# Shaping a minibinder against a bacterial methyltransferase

The target is a class I SAM-dependent methyltransferase from Verrucomicrobiae, possibly a single domain of it. The site comprises a strand near its N-terminus, the adjoining sheet face, and nearby loops and helices.

Target sequence: MLKNKVFICDTYHHFELPKNALASLSKALRADGEIILVDFKREEGASSDWIMNHVRAGESVFCREIESAGFEKTASYDILKDNYMVRFRKK

Starting binder, 64 residues: NNPDDVLVIQDSDMIVEPNSVKELEKKRDRLVDGLEKDGDYAVAAAVEIAYDRLIKMRKEKDAQ

This is the structural model for those sequences.
């Protein structure tokens, strides 16, 4: 069954093959489907050692990966201390 | 807002550092509030269920 929303929380940074994962998600989403991404802010000198050792990249890199997979960013939220939250819709 | 239309992808390992029970509860509440403000009630409900499960697991782990 096709989905309207995919919510990805604290998991995207584990995707070793993000292009393949995003292609699968795109197939699972309706034409007007959306991705909501929540993941850790990552900034050298500011982020904890745990984040720097376990999270492979920051918001800008992951947003570019998702946009390259046929999505566009539609909203950004500043409601979490250690995370960002970004909404994308399928192009 | 049909809950069958929502997929939640959440790593169960989130109960490990750096998150305390209090931090998980705060994060749950802020996520649910933000989603509801956008009218994403089905997503908010699914997120709340997923986080309540993680919080229960973390409380059980903390109790030993």
């Amino acid at each position: 069954m096709l989905k309207n929303k995919v919510f990805i929380c604290d998991t995207y940074h584990h995707f070793e093959l993000p292009k393949n994962a995003l292609a699968s998600l795109s197939k699972a989403l309706r034409a007007d489907g959306e991705i909501i991404l929540v993941d850790f802010k990552r900034e050298e000198g500011a982020s904890s050692d745990w984040i720097m050792n376990h999270v492979r990249a920051g918001e800008s890199v992951f947003c570019r990966e998702i946009e390259s997979a046929g999505f566009e960013k539609t909203a950004s939220y500043d409601i979490l201390k250690d995370n960002y939250m970004v909404r994308f819709r399928k192009k | 807002n049909n809950p069958d239309d929502v997929l939640v992808i959440q790593d169960s390992d989130m109960i490990v550092e750096p998150n305390s029970v209090k931090e998980l509860e705060k994060k749950r509440d802020r996520l649910v509030d933000g989603l509801e403000k956008d009218g994403d009630y089905a997503v908010a409900a699914a997120v709340e269920i997923a986080y309540d499960r993680l919080i229960k697991m973390r409380k059980e782990k903390d109790a030993q």

The binder pairs its single strand with the target's strand from Lys5 to Cys9. Its first helix lies near target Trp50, while its second and third cover the sheet. All structures and outcomes here come from computation, not from laboratory measurement. Each variant is made from the best design so far, called the template, and compared with it.

## 1. L7K, Q10M and P18Q

What do L7K in the strand, Q10M in the following loop and P18Q in the first helix do together? Predicted affinity is higher, and this variant becomes the template. Binder Met10 rests against target Cys9, which glutamine only grazed. Binder Lys7 gives up leucine's contact with target Val6 but keeps the backbone pairing, and Gln18 stays against target Trp50. Better packing at position 10 may help, though no change is isolated.

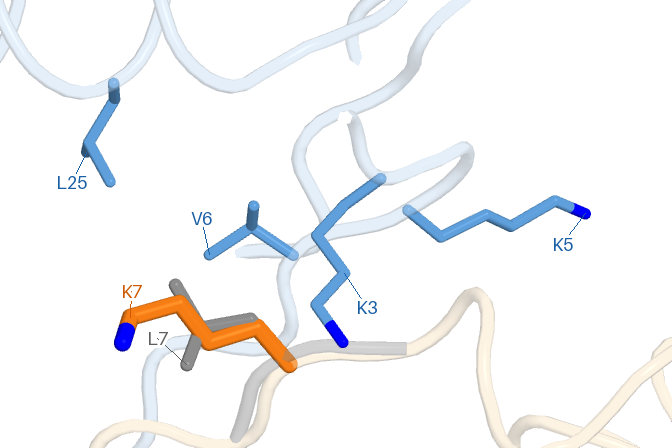
L7K, with the old side chain in gray, the new one in orange, and target Lys3, Lys5, Val6 and Leu25 in blue. In every panel, a dashed line is a polar contact in that particular model; the text counts only contacts that most of the models share.

## 2. D4H, D5A and K7I

How about D4H and D5A in the opening loop, with K7I? The variant is predicted to bind far more weakly. Binder Ala5 loses aspartate's salt bridge to target Arg30 and its backbone bond to target Lys5. These losses are the likeliest cause, since His4 retains its backbone bond to target Lys3 and Ile7 adds contact with target Val6.

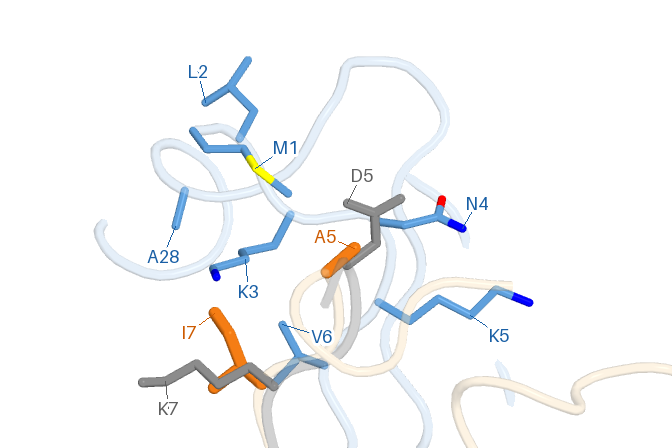
K7I and D5A beside target Lys3, Asn4, Lys5 and Val6.

## 3. R30L, L35E and Y51V

What follows from R30L and L35E in the second helix, plus Y51V in the third? The calculation strongly disfavors them. Binder Leu30 still meets target Leu80, but Val51 no longer reaches target Cys9. Binder Glu35 gains a salt bridge to target Arg87, yet places a charge against target Met85, where shedding water may cost more than the bridge returns.

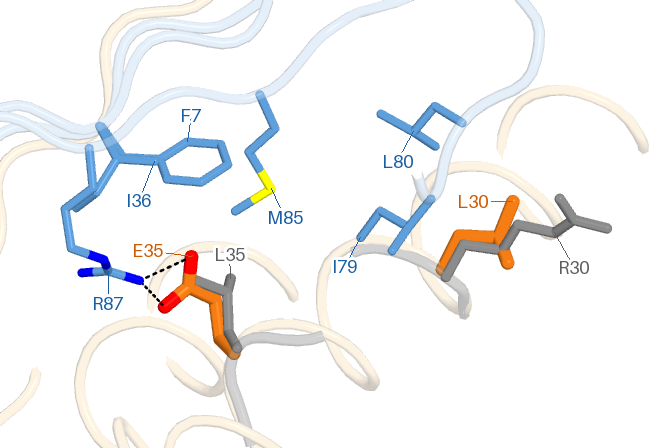
L35E and R30L with target Phe7, Leu80, Met85 and Arg87.

## 4. K7L, Q18K and K27R

Do K7L, Q18K and the second-helix change K27R make a difference? They are predicted to be tolerated, without clear gain, so the template stays. Binder Leu7 regains target Val6, Lys18 remains on target Trp50, and Arg27 adds a salt bridge to target Asp10. Extra contacts need not improve a design.

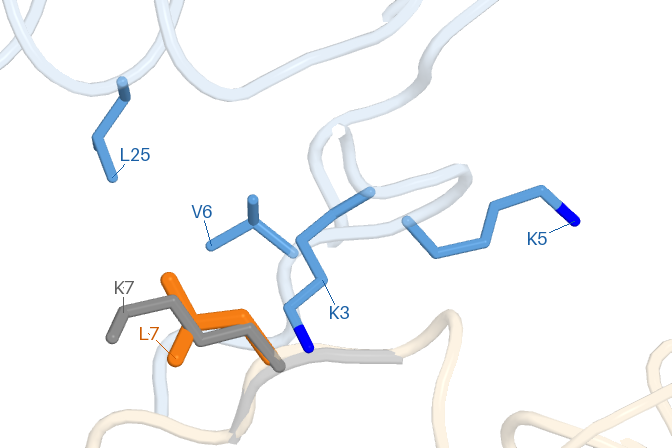
K7L near target Lys3, Lys5, Val6 and Leu25.

## 5. D11N

What happens when D11N alone removes a charge from the loop after the strand? Predicted affinity is about the same, and the change is not kept. Binder Asn11 fits less closely against target His14 but preserves the hydrogen bonds to it and to target Thr11, suggesting that the charge is dispensable.

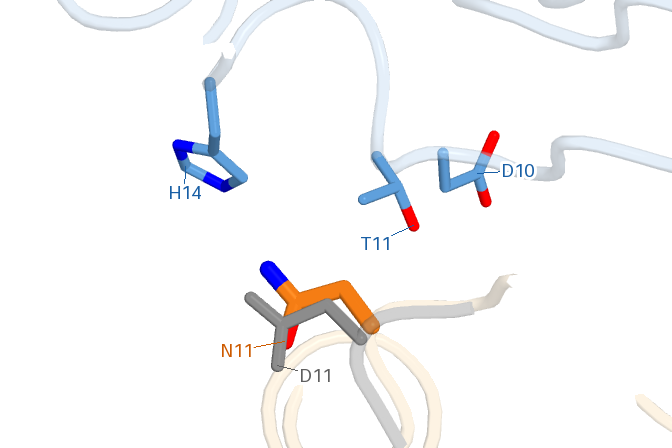
D11N with target Asp10, Thr11 and His14.

## 6. D5I, K7W and L35D

How does the binder fare with D5I, K7W and L35D? Predicted affinity is much lower. Binder Trp7 spreads onto target Val6 and Leu25, but Ile5 cannot form the salt bridge to target Arg30. Binder Asp35 trades contact with target Met85 for a bridge to target Arg87. Either loss could be responsible, echoing variants 2 and 3.

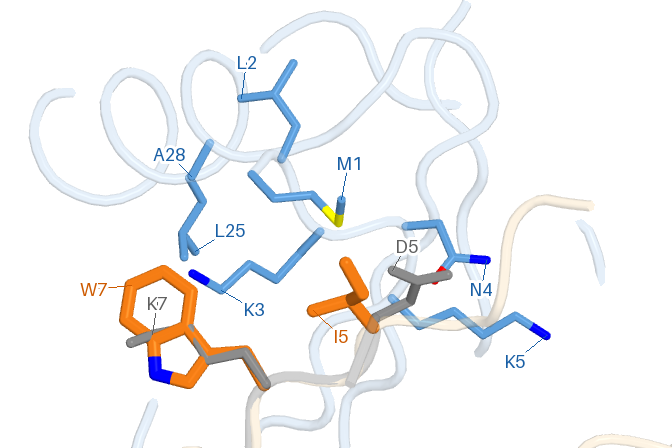
K7W and D5I among target Met1, Lys3, Asn4 and Leu25.

## 7. K7E

Does reversing a strand charge with K7E matter? The calculation is essentially indifferent, and lysine stays. Binder Glu7 still touches target Lys3, adds target Val6 and maintains the strand pairing. This position appears to contribute mainly through its backbone.

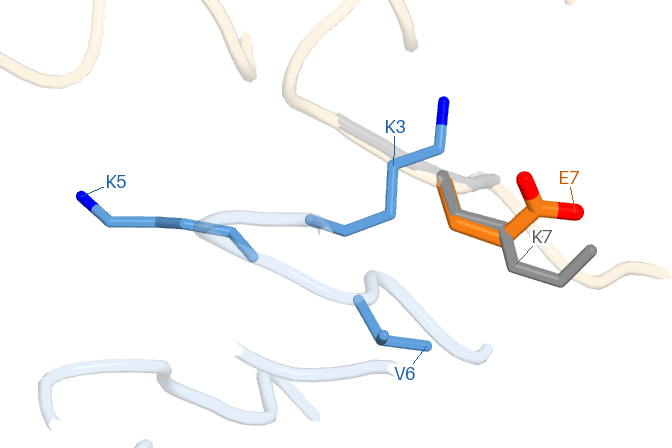
K7E alongside target Lys3, Lys5 and Val6.

## 8. M10L, D11N, K27A and L31K

What of M10L and D11N in the loop, with K27A and L31K in the second helix? The set is predicted to be severely damaging. The binder cannot be placed reliably, so its new contacts are unknown. In the template, Leu31 lies against target Phe7 and Leu80, and Lys27 hydrogen-bonds to target Asn83. A charge in that hydrophobic patch is a plausible culprit, though only D11N has been tested alone.

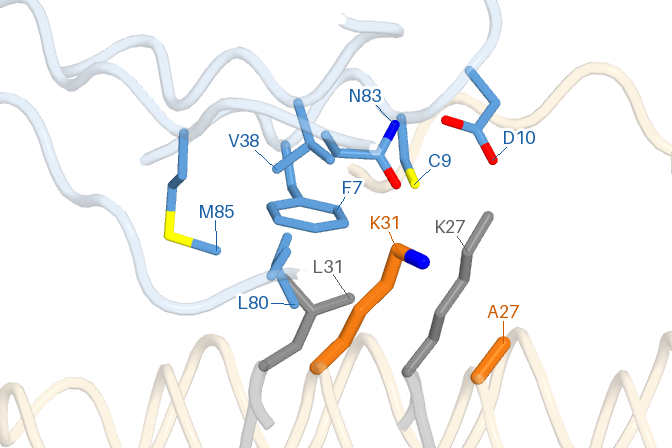
L31K and K27A with target Phe7, Asp10, Leu80 and Asn83.

## 9. D40W

What does D40W do in the loop between the second and third helices? This single change is predicted to weaken binding greatly. Binder Asp40 forms salt bridges with target Lys5 and Arg87. Tryptophan touches both, along with target Glu34 and Ile36, but its broad surface apparently cannot replace the charge pairing.

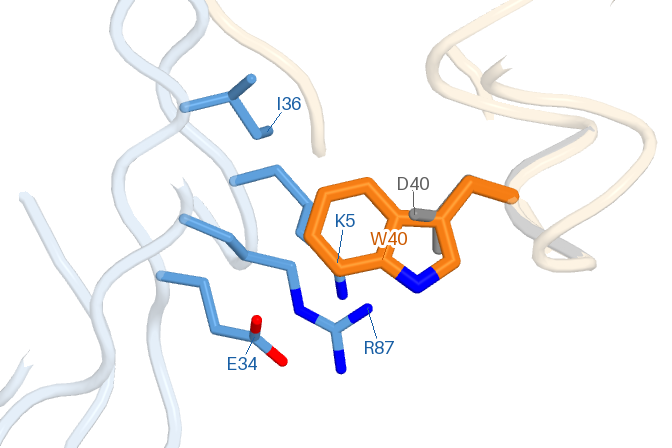
D40W amid target Lys5, Glu34, Ile36 and Arg87.

## 10. D5H, K27R and D38Y

Suppose D5H and K27R join D38Y, late in the second helix: what then? The variant is heavily disfavored by the calculation. Binder His5 lacks the bridge to target Arg30. Binder Tyr38 still leans on target Tyr77 but loses the hydrogen bond to it and the bridge to target Arg87, while binder Asp11 lets go of target His14. Since K27R appears in tolerated variant 4, suspicion falls on the two lost aspartates.

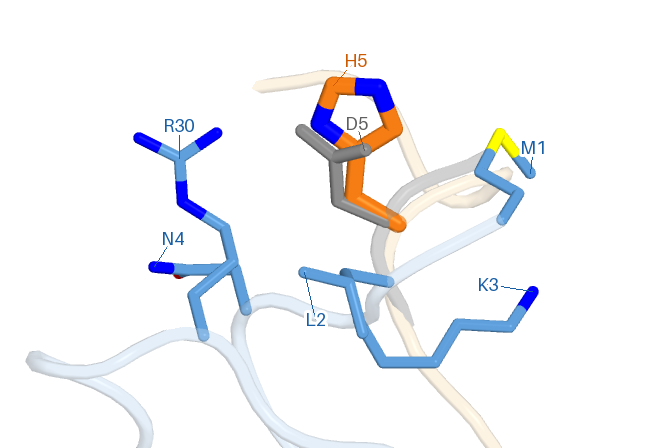
D5H near target Lys3, Asn4 and Arg30.

## 11. M14E

How does M14E, in the first helix, turn out? It is predicted to bind more tightly and becomes the template. Methionine lay against target Asp10, His13, Phe40 and Trp50. Glutamate keeps the tryptophan contact and hydrogen-bonds to target His13, His14 and His54. Histidines can donate hydrogen bonds to a carboxylate, which probably explains the gain.

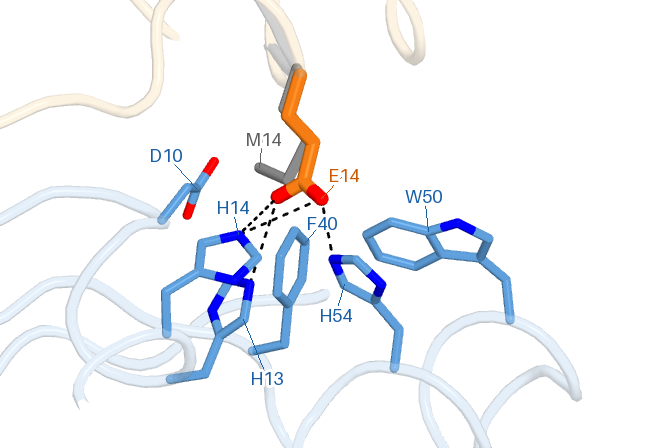
M14E with target His13, His14, Trp50 and His54.

## 12. D13K, R30L, G34S and Y51F

What comes of D13K, R30L, G34S and Y51F, spread across the three helices? Together they are predicted to be advantageous, and all are carried forward. The contacts do not explain why. Binder Lys13 has no stable partner, Leu30 meets target Leu80 as arginine did, and Ser34 and Phe51 only brush the target.

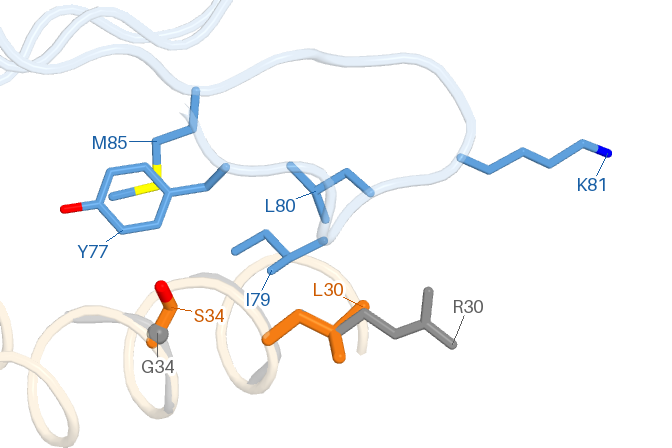
R30L and G34S beside target Tyr77, Ile79, Leu80 and Met85.

## 13. L30Y, L35I and F51M

Where do the helix changes L30Y, L35I and F51M lead? Predicted affinity is lower. Binder Tyr30 keeps target Leu80 and Ile35 adds target Phe7, while Met51 makes no lasting contact. Nearby, binder Leu31 shifts off target Leu80 and binder Val43 off target Phe7, so the helices may sit less well on the sheet.

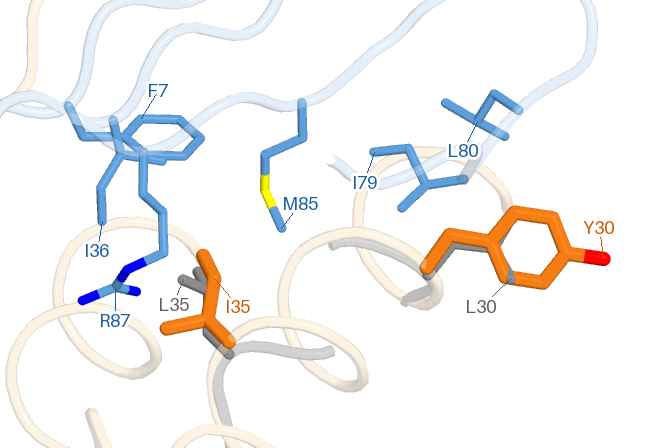
L35I and L30Y with target Phe7, Ile79, Leu80 and Met85.

## 14. I9L, E14F, D40E and V47A

What is the effect of combining I9L, E14F, D40E and V47A? The calculation disfavors it. Binder Phe14 cannot make glutamate's hydrogen bonds to the target histidines, a likely cost. The subtler changes may contribute too: Leu9 in the strand shifts its packing from target Thr11 to Leu25, Glu40 keeps its bridges but approaches the like-charged target Glu34, and Ala47 offers target Phe7 a smaller side chain.

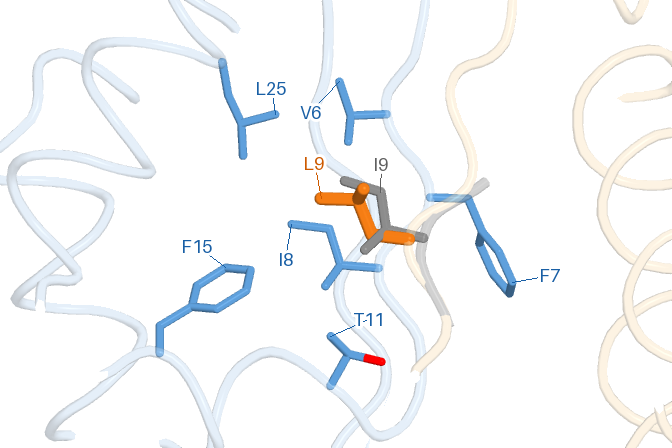
I9L among target Val6, Ile8, Thr11 and Leu25.

## 15. K7L, Q18R, K27R and L35F

Do K7L, Q18R, K27R and L35F shift the balance? Predicted affinity hardly moves, and the template stands. Binder Phe35 retains target Met85 and reaches target Phe7 and Ile36, whereas Arg27 loses the hydrogen bond to target Asn83 and Glu14 the one to target His13. Positions 7 and 18 behave as in variant 4. Gains and losses may cancel.

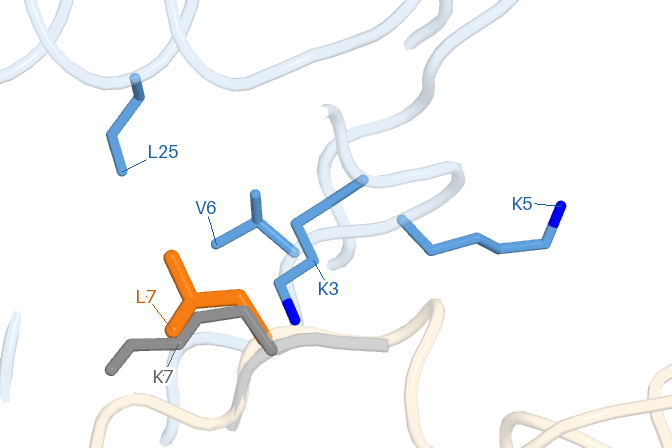
K7L beside target Lys3, Lys5, Val6 and Leu25.

## 16. K7W, V8Y, I9W and K27L

What if the strand turns aromatic through K7W, V8Y and I9W, alongside K27L? Much weaker binding is predicted. The backbone pairing survives, and both tryptophans reach target Leu25. However, binder Leu27 forfeits the polar links to target Asp10 and Asn83, and binder Asp11 loosens against target Thr11 and His14. Strand bulk, the missing lysine or both could be to blame.

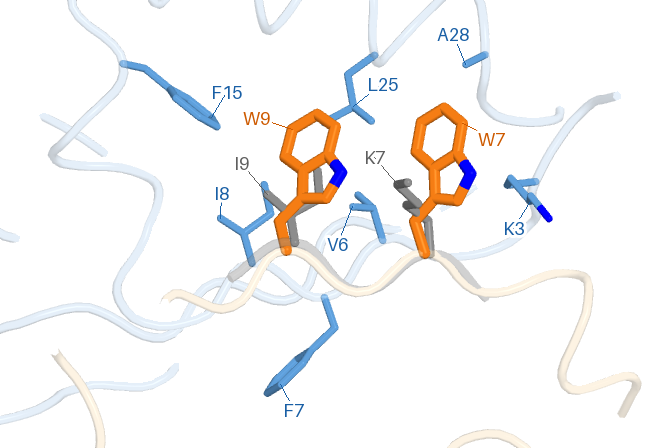
I9W and K7W with target Val6, Ile8, Phe15, Leu25 and Ala28.

## 17. D4Q, I9Y and D38I

How do D4Q, I9Y and D38I compare with the template? They are predicted to be damaging. Binder Gln4 keeps its backbone bond, and Tyr9 moves its packing from target Thr11 to Leu25. Binder Ile38 still touches target Tyr77 but loses the polar bonds to it and to target Arg87, a probable cost shared with variant 10.

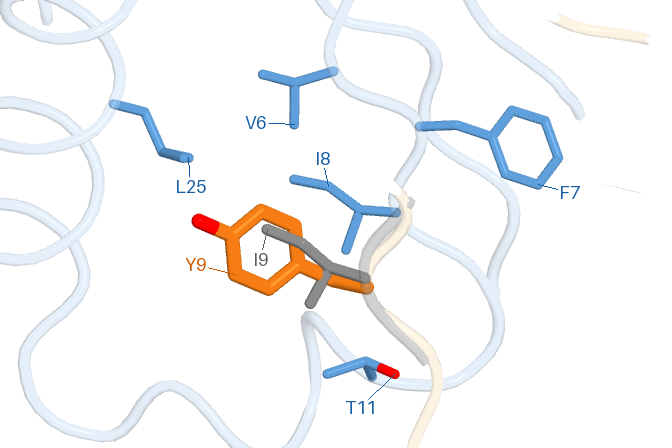
I9Y near target Val6, Ile8, Thr11 and Leu25.

## What this target wants

The best design is variant 12, predicted to bind far more tightly than the start. It carries L7K, Q10M, D13K, M14E, P18Q, R30L, G34S and Y51F.

Final sequence: NNPDDVKVIMDSKEIVEQNSVKELEKKRDLLVDSLEKDGDYAVAAAVEIAFDRLIKMRKEKDAQ

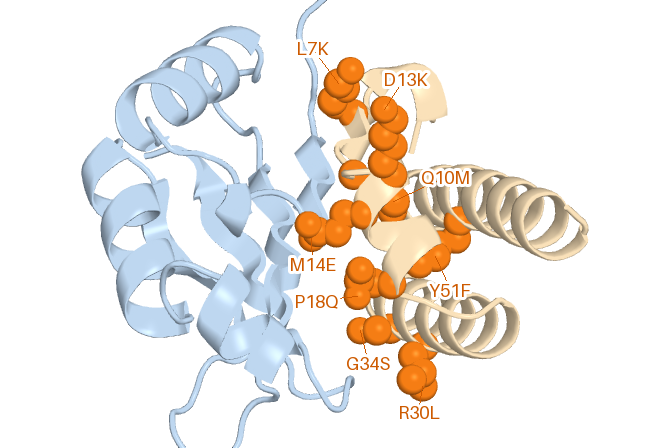
The final complex, with the target in pale blue, the binder in pale orange and side chains that differ from the start as orange spheres.

The predictions favor a binder strand paired with the target's backbone, with hydrophobic Leu31, Leu35, Val43 and Val47 covering the patch around target Phe7, Leu80 and Met85. Binder position 7 accepts lysine, glutamate or leucine. Isoleucine is the safest choice at position 9, although its replacements always come with other changes.

Around this core, the predictions favor carboxylates on the binder: Glu14 among the target histidines, Asp40 between target Lys5 and Arg87, Asp5 at target Arg30, and Asp38 at target Tyr77 and Arg87. Single changes support the first two, while the others are inferred from combinations. Binder position 11 suits either aspartate or asparagine, and position 27 appears to prefer a basic side chain near target Asp10.

The calculations argue against trading those salt bridges and hydrogen bonds for hydrophobic bulk and, less certainly, against placing charges at binder positions 31 and 35 or crowding the strand with aromatic rings.